The target was a DUF2384 domain-containing protein from Rhodocytophaga, possibly a single domain of it. Its site was a largely helical surface, with hydrophobic side chains bordered by polar ones and by stretches of loop. The binder was a helical miniprotein of 89 residues.

Target sequence: MLYNSVIDMLGAQVGIQKKALYHLAEQMSFSLKDVTTFLSLTIPVSADEELLDYSTSERVIKTAELYQKGFEVFGEQKFKLWMNTPSKALGGKKPIQLLNTTKGVEYVLDEVIRIEHGIFA

Starting binder: SRRRKRRVRRRLERIVRRLVRVIREGGPREERERLFDEIVEILYAEKDERFMRRLLRMMFRRVREELSPGQQKYFYAEFLYHIVLYALR

In silico complex, binder last:
Amino acid sequence: MLYNSVIDMLGAQVGIQKKALYHLAEQMSFSLKDVTTFLSLTIPVSADEELLDYSTSERVIKTAELYQKGFEVFGEQKFKLWMNTPSKALGGKKPIQLLNTTKGVEYVLDEVIRIEHGIFA
Amino acid sequence: SRRRKRRVRRRLERIVRRLVRVIREGGPREERERLFDEIVEILYAEKDERFMRRLLRMMFRRVREELSPGQQKYFYAEFLYHIVLYALR
Repeated sequence: MLYNSVIDMLGAQVGIQKKALYHLAEQMSFSLKDVTTFLSLTIPVSADEELLDYSTSERVIKTAELYQKGFEVFGEQKFKLWMNTPSKALGGKKPIQLLNTTKGVEYVLDEVIRIEHGIFA
Repeated sequence: SRRRKRRVRRRLERIVRRLVRVIREGGPREERERLFDEIVEILYAEKDERFMRRLLRMMFRRVREELSPGQQKYFYAEFLYHIVLYALR
């Protein structure tokens, strides 16, 4: 939500610092190598303060937002399990398998939001 | 409520004015980081997307008007980094 509004206003040329990946990996409980595999990233050999390109930055930030929402809705342990469990609503795929595209991340986030509404309905 | 939104807007304006000044003057990194954290916290708390976008517009206008191009690039990179940090708390 916030990220989408920011990008709409700033345009496509804004990036995040590479060091954000270490924080994301920590929250996902995976190595940096595993995170780059799940998100299908090519990580440049650069200083940690160097900026990631736009598409990498977008996927990293949206994945961070997905995990924030998922932890809120499921709790940390259940969300991590859910991310690794095949889901009929996601075409029989594990949610973590869909993180290799920005649309895939959005698709998983939409499912988390639908589950949230079902919990309160 | 309108009263709550006025309080939020005033608070954000004050923080943004301070941050822009600290960036322009080369103020301490610790203060800049604290101010970015506060801005992101306020914006993440807003559930009314239309109001949140008005807050963003006010902030980005001031950044564009008062900071050099290099300082603007710094602002945007740090702001996005703090969004990630907040999302991962």

At the outset, binder helix 3 lay against the target's Leu2, Ser5, Val6 and Met9, while helix 4 reached across Ile16, His23 and Ile61. Each variant was made from the best design so far, the incumbent. All structures and binding effects described here, however plausible, were computed rather than measured.

The first variant put leucine in place of Tyr81 and glycine in place of Ala87. The tyrosine had rested on the target's Lys19, Ala20 and His23, hydrogen-bonding to the histidine; the alanine had grazed Ala64 and Gln68. The pair was predicted to be detrimental to binding, and no reliable pose emerged. Losing the ring or loosening helix 4 with glycine could each have been responsible.

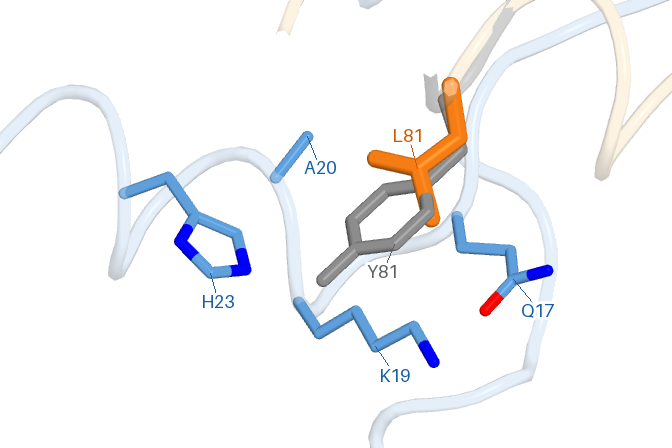
Leucine in place of Tyr81, with the old side chain gray, the new one orange and the target's Gln17, Lys19, Ala20 and His23 blue. The close-ups each come from a single predicted structure, whose polar contacts are dashed; only those that persist from model to model count as bonds in the text.

Next came leucine in place of Tyr44, which touched the target's Leu2, and aspartate in place of Leu56, which lay against Leu2, Ser5, Val6 and Met9. The modelled interface was less stable, with no trustworthy placement of the binder. Burying a carboxylate in that greasy patch seemed the likelier cause, though the mutations were not separated.

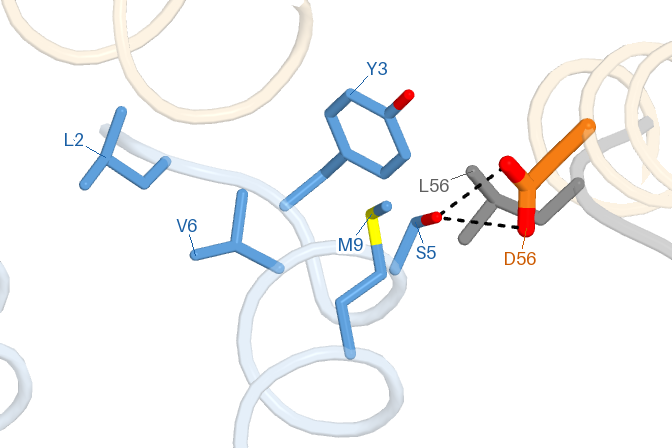
Aspartate in place of Leu56, with target Leu2, Tyr3, Ser5, Val6 and Met9.

Asparagine in place of Lys73 changed a residue that only brushed the target's Leu51. Predicted binding was preserved. The asparagine made no lasting contact, suggesting that the lysine had contributed little. The starting design remained the incumbent.

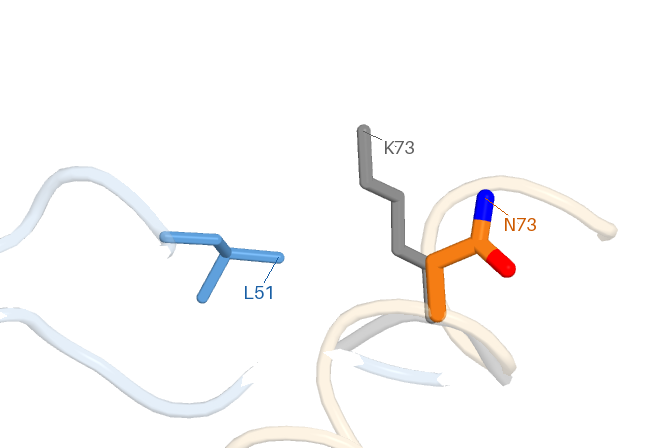
Asparagine in place of Lys73, with target Leu51.

Serine in place of Tyr76 removed a ring that sat on the target's Leu10. This was predicted to harm binding, and the complex could not be modelled with confidence. Serine was probably too small to cover that hydrophobic spot.

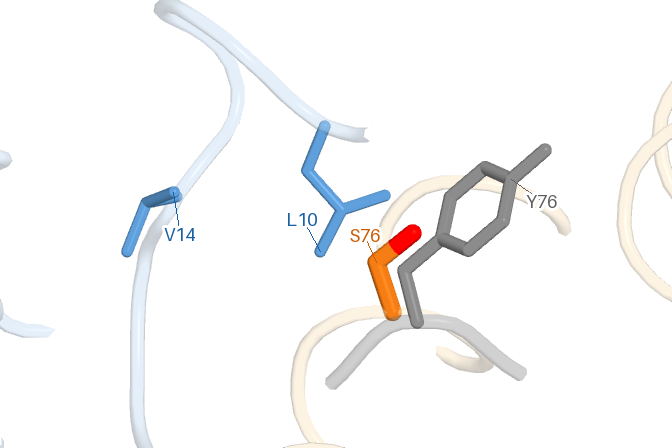
Serine in place of Tyr76, with target Leu10 and Val14.

Lysine in place of Arg53 was paired with glutamine in place of Leu88. The arginine had contacted the target's Ser5 and Met9, with a hydrogen bond to the serine and a salt bridge to Asp8. The leucine had met His23, Leu24, Gln27 and Ala64. The interface was plausibly less stable in the prediction, and its geometry was uncertain. Lysine kept the charge but not arginine's hydrogen-bonding geometry, while glutamine gave up hydrophobic surface; either could have mattered.

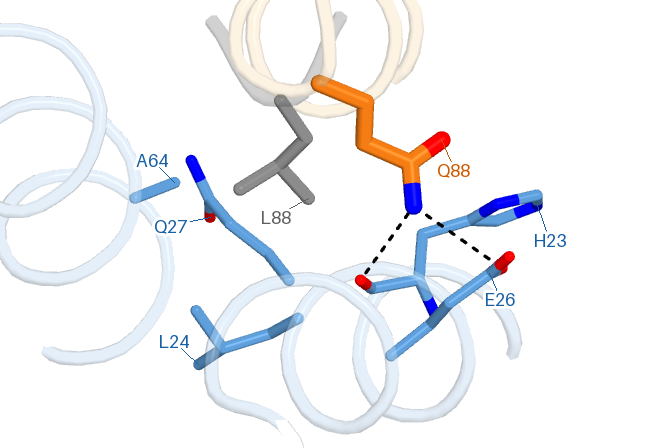
Glutamine in place of Leu88, with target His23, Leu24, Glu26, Gln27 and Ala64.

The following variant had arginine in place of Met52, phenylalanine in place of Val84 and leucine in place of Ala87. On the target, the methionine had touched Leu2 and Ser5, the valine only Ile61, and the alanine, faintly, Ala64 and Gln68. Predicted binding was enhanced, and this became the incumbent. Phe84 filled a pocket lined by the target's Ile16, Ala20, His23, Leu24, Val60, Ile61 and Ala64. Leu87 settled against Ala64 and Glu65, with a backbone hydrogen bond to Gln27, while Arg52 kept only Leu2. The binder's Leu88 lost touch with Leu24 and Ala64. Filling the pocket was an attractive explanation, but this variant could not apportion the credit.

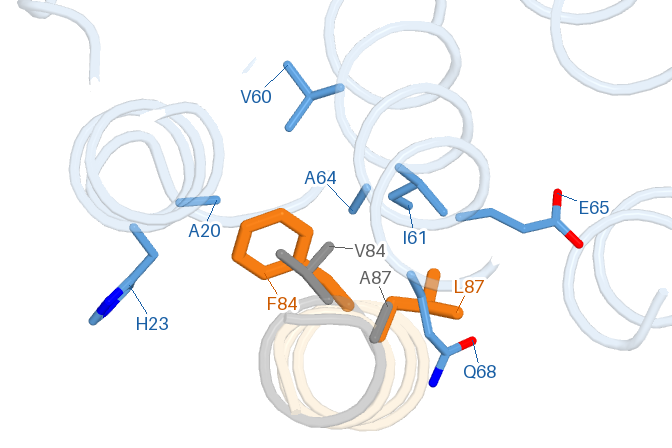
Phenylalanine in place of Val84 and leucine in place of Ala87, with target Ala20, His23, Val60, Ile61, Ala64, Glu65 and Gln68.

Valine in place of Arg89 altered the binder's last residue, which had just reached the target's Gln68. The mutation was predicted to be neutral and was not kept. Valine found no regular partner, as might be expected at a loose chain end.

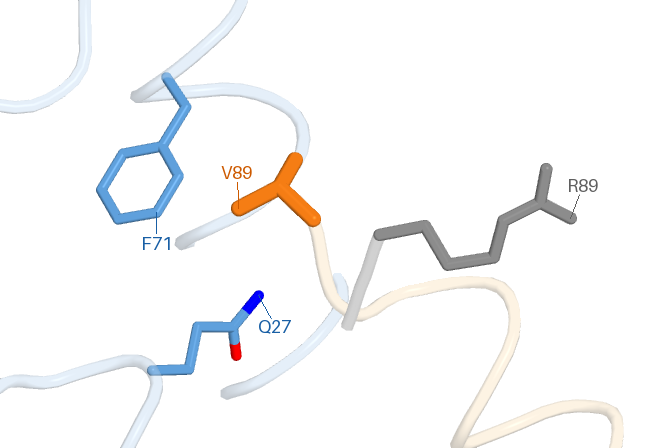
Valine in place of Arg89, with target Gln27 and Phe71.

Serine in place of Ala77 added a hydroxyl where the binder met the target's Leu51. The computed interface was more stable, and the serine was carried forward. It touched the same leucine, so the contacts offered no clear reason for the gain.

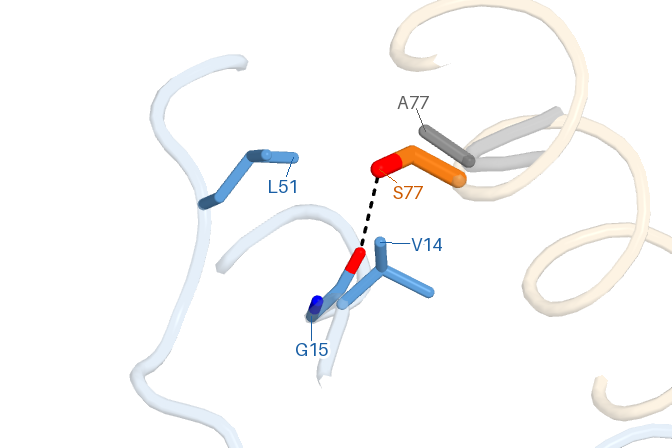
Serine in place of Ala77, with target Val14, Gly15 and Leu51.

Histidine in place of Leu80 changed a residue nestled among the target's Tyr3, Val6, Ile7 and Val14. Predicted binding was greatly diminished. The histidine touched only Tyr3 and Ile61, and the binder's Ile83 came away from Leu2. A flat, polar imidazole apparently could not substitute for leucine in this hydrophobic hollow.

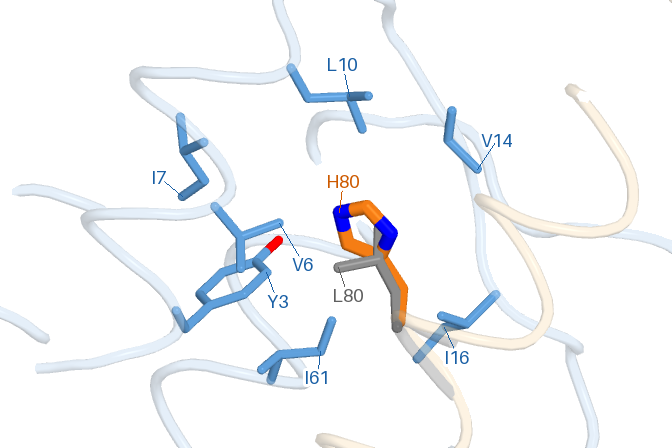
Histidine in place of Leu80, with target Tyr3, Val6, Ile7, Leu10, Val14, Ile16 and Ile61.

Another variant combined lysine in place of Tyr76, glutamine in place of Glu78 and valine in place of Phe84. The tyrosine had covered the target's Leu10 and Val14, the glutamate had hydrogen-bonded to Gln17, and the phenylalanine had occupied the pocket. Together they were predicted to be strongly detrimental. Lys76 kept both neighbors and added a hydrogen bond to the Leu10 backbone, Gln78 scarcely reached Gln17, and Val84 retained only Ile61. The emptied pocket was the most obvious suspect, though not the only one.

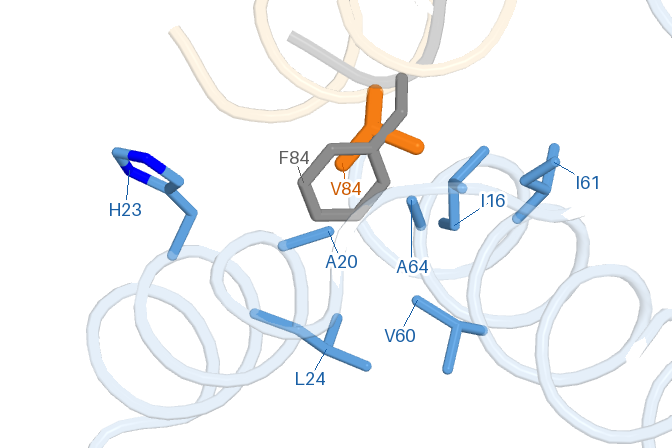
Valine in place of Phe84, with target Ile16, Ala20, His23, Leu24, Val60, Ile61 and Ala64.

Isoleucine in place of Leu88 reshaped a side chain lying on the target's His23 and Gln27. The interface was predicted to be more stable, making this the new incumbent. The partners were unchanged; a closer fit of the branched side chain was possible, but the contacts did not show it.

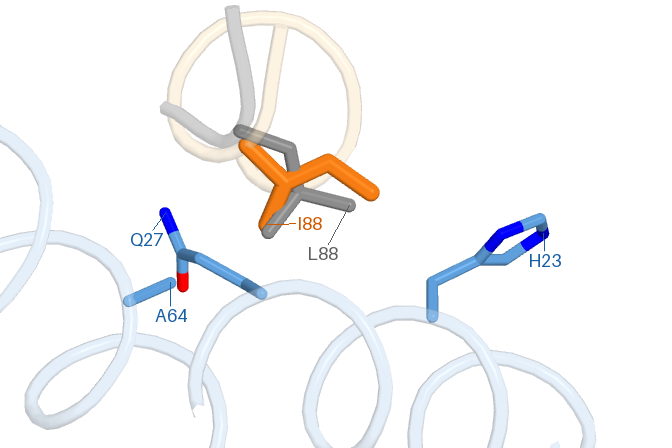
Isoleucine in place of Leu88, with target His23, Gln27 and Ala64.

Glutamate in place of Arg29, which had no persistent target contact, came with valine in place of Glu78, the hydrogen-bond partner of the target's Gln17. Modelled binding was preserved, and the incumbent stood. Neither new residue engaged the target steadily, so the bond to Gln17 appeared dispensable.

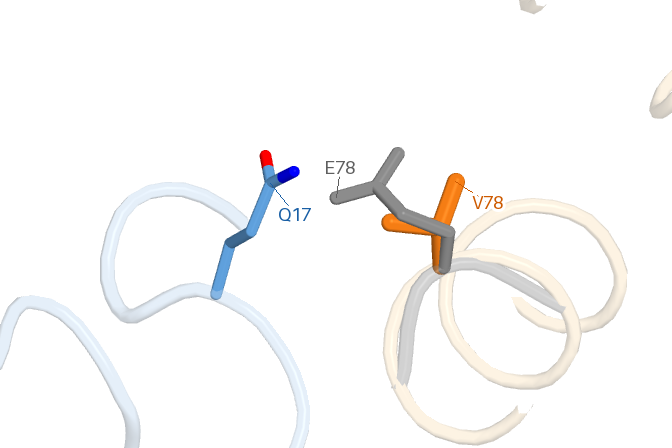
Valine in place of Glu78, with target Gln17.

Arginine in place of Phe84 changed the occupant of the pocket between the target's Ile16, Leu24 and Ile61. It was predicted to be severely detrimental, and no credible pose was found. Desolvating a charge among those hydrophobic walls was presumably too costly. This single mutation supported the importance of position 84.

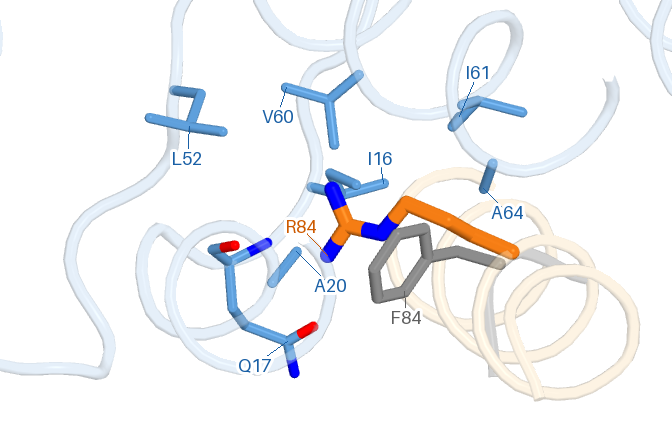
Arginine in place of Phe84, laid onto the earlier design's pose, with target Ile16, Gln17, Ala20, Leu52, Val60, Ile61 and Ala64.

Proline in place of Glu49 affected a helix 3 residue that, in the incumbent, hydrogen-bonded to the target's Ser5. The modelled interface was about as stable as before, and the mutation was not retained. Proline made no consistent contact, implying that the bond was worth little and that this spot tolerated a constrained backbone.

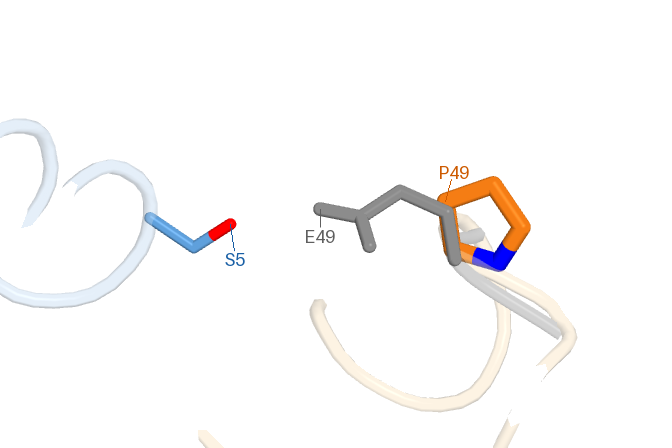
Proline in place of Glu49, with target Ser5.

Leucine in place of Ser77 was then joined by threonine in place of Tyr81. By this stage the serine hydrogen-bonded to the backbone of the target's Gly15, while the tyrosine lay across Ile16, Gln17, Lys19 and Ala20 and hydrogen-bonded to His23. Predicted binding fell sharply, leaving no dependable pose. Leucine may have crowded the target loop, and threonine could hardly have covered the ring's footprint. Both variants lacking Tyr81 had fared badly, but each carried a second mutation.

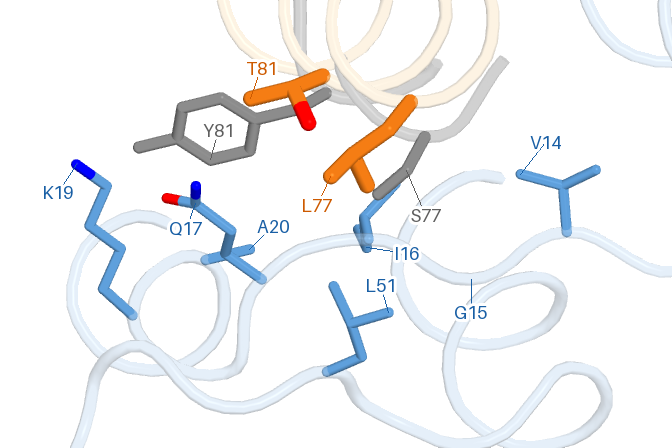
Threonine in place of Tyr81 and leucine in place of Ser77, with target Val14, Gly15, Ile16, Gln17, Lys19, Ala20 and Leu51.

Glutamine in place of Tyr76 accompanied histidine in place of Ile88. The tyrosine had rested on the target's Leu10 and Val14, the isoleucine on His23 and Gln27. The combination was predicted to be very damaging to binding. Both new residues kept those partners, and backbone hydrogen bonds appeared to the target's Gln27 and Gln68, although the binder's Ser77 lost its bond to Gly15. Polar side chains may have made poorer use of the same surfaces, consistent with the earlier variants at both positions.

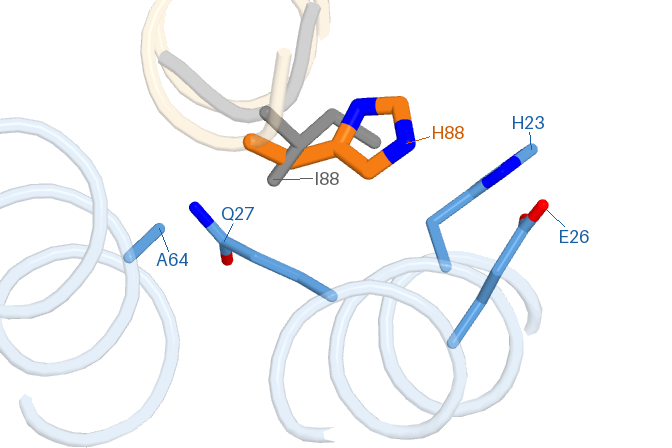
Histidine in place of Ile88, with target His23, Glu26, Gln27 and Ala64.

Alanine in place of Glu49 revisited the hydrogen-bond partner of the target's Ser5. Computed interface stability was essentially unchanged, and the glutamate stayed. Like proline, alanine did not hold on to the target, again suggesting that the bond was optional.

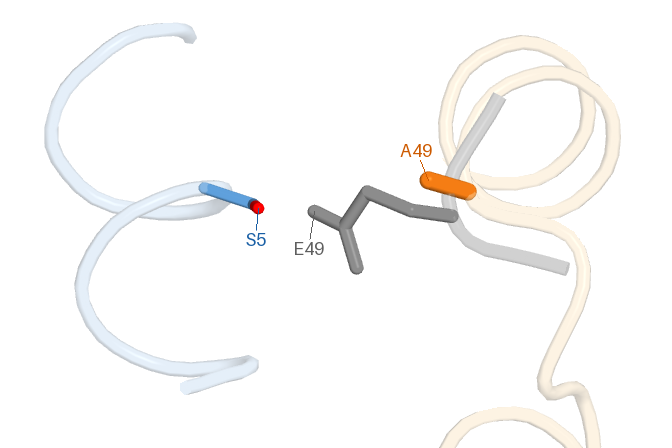
Alanine in place of Glu49, with target Ser5.

Methionine in place of Phe79, which touched the target's Val6, was combined with tyrosine in place of Ile83, which touched Leu2. Predicted binding was enhanced, and both were kept. Met79 stayed on Val6, while Tyr83 spread over Leu2, Tyr3, Ile61 and Glu65 and hydrogen-bonded to the glutamate. The binder's Tyr44 and Leu87 picked up Gln68; its Leu43 and Tyr44 left Leu2, and Tyr81 lost its bond to His23. A ring with a polar tip plausibly suited this boundary between hydrophobic and charged surface, though the methionine may also have contributed.

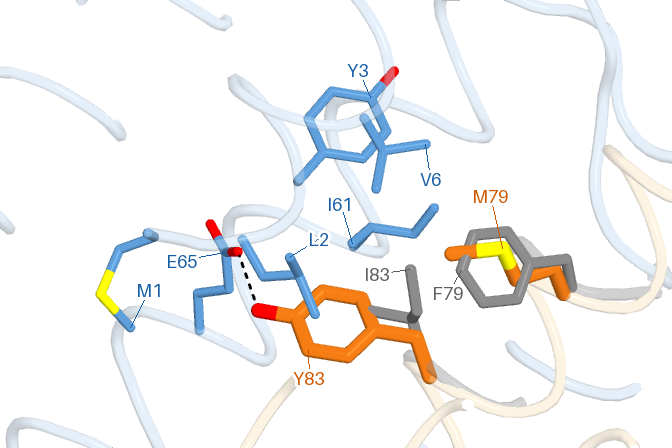
Tyrosine in place of Ile83 and methionine in place of Phe79, with target Met1, Leu2, Tyr3, Val6, Ile61 and Glu65.

That variant was the best of the run, with a confidently modelled interface and far better predicted binding than the start. It carried Arg52, Ser77, Met79, Tyr83, Phe84, Leu87 and Ile88.

Final binder: SRRRKRRVRRRLERIVRRLVRVIREGGPREERERLFDEIVEILYAEKDERFRRRLLRMMFRRVREELSPGQQKYFYSEMLYHYFLYLIR

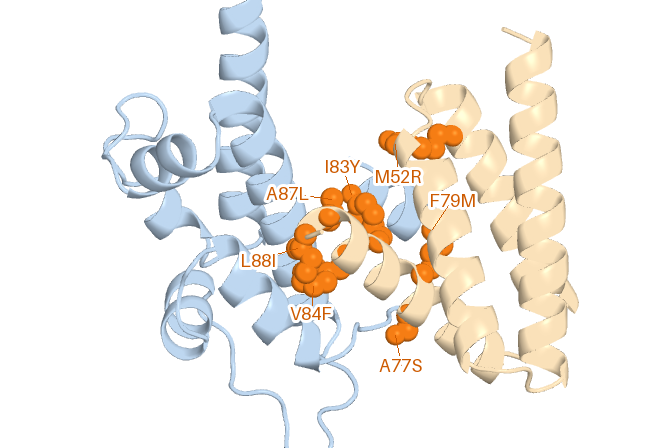
The final complex, with the target pale blue, the binder pale orange and the side chains that differ from the start as orange spheres.

Overall, the predictions favored a hydrophobic face on binder helix 4, centered on phenylalanine at 84 in the target's Ile16, Leu24 and Ile61 pocket and leucine at 80 against Tyr3 and Val6. Around these they favored tyrosine at 76 over the target's Leu10, a small serine at 77 beside Gly15, and isoleucine at 88 on His23 and Gln27. Support for binder Tyr81, Tyr83, Met79 and Leu87, and for Leu56 and the salt-bridging Arg53 on helix 3, came only from combined mutations. Binder positions 29, 49, 73, 78 and 89 tolerated the changes tried, even where a peripheral hydrogen bond was lost. What the predictions disfavored was burying polar or charged groups at 80 and 84, and probably 56, or giving up nonpolar bulk at 76 and probably at 81 and 88.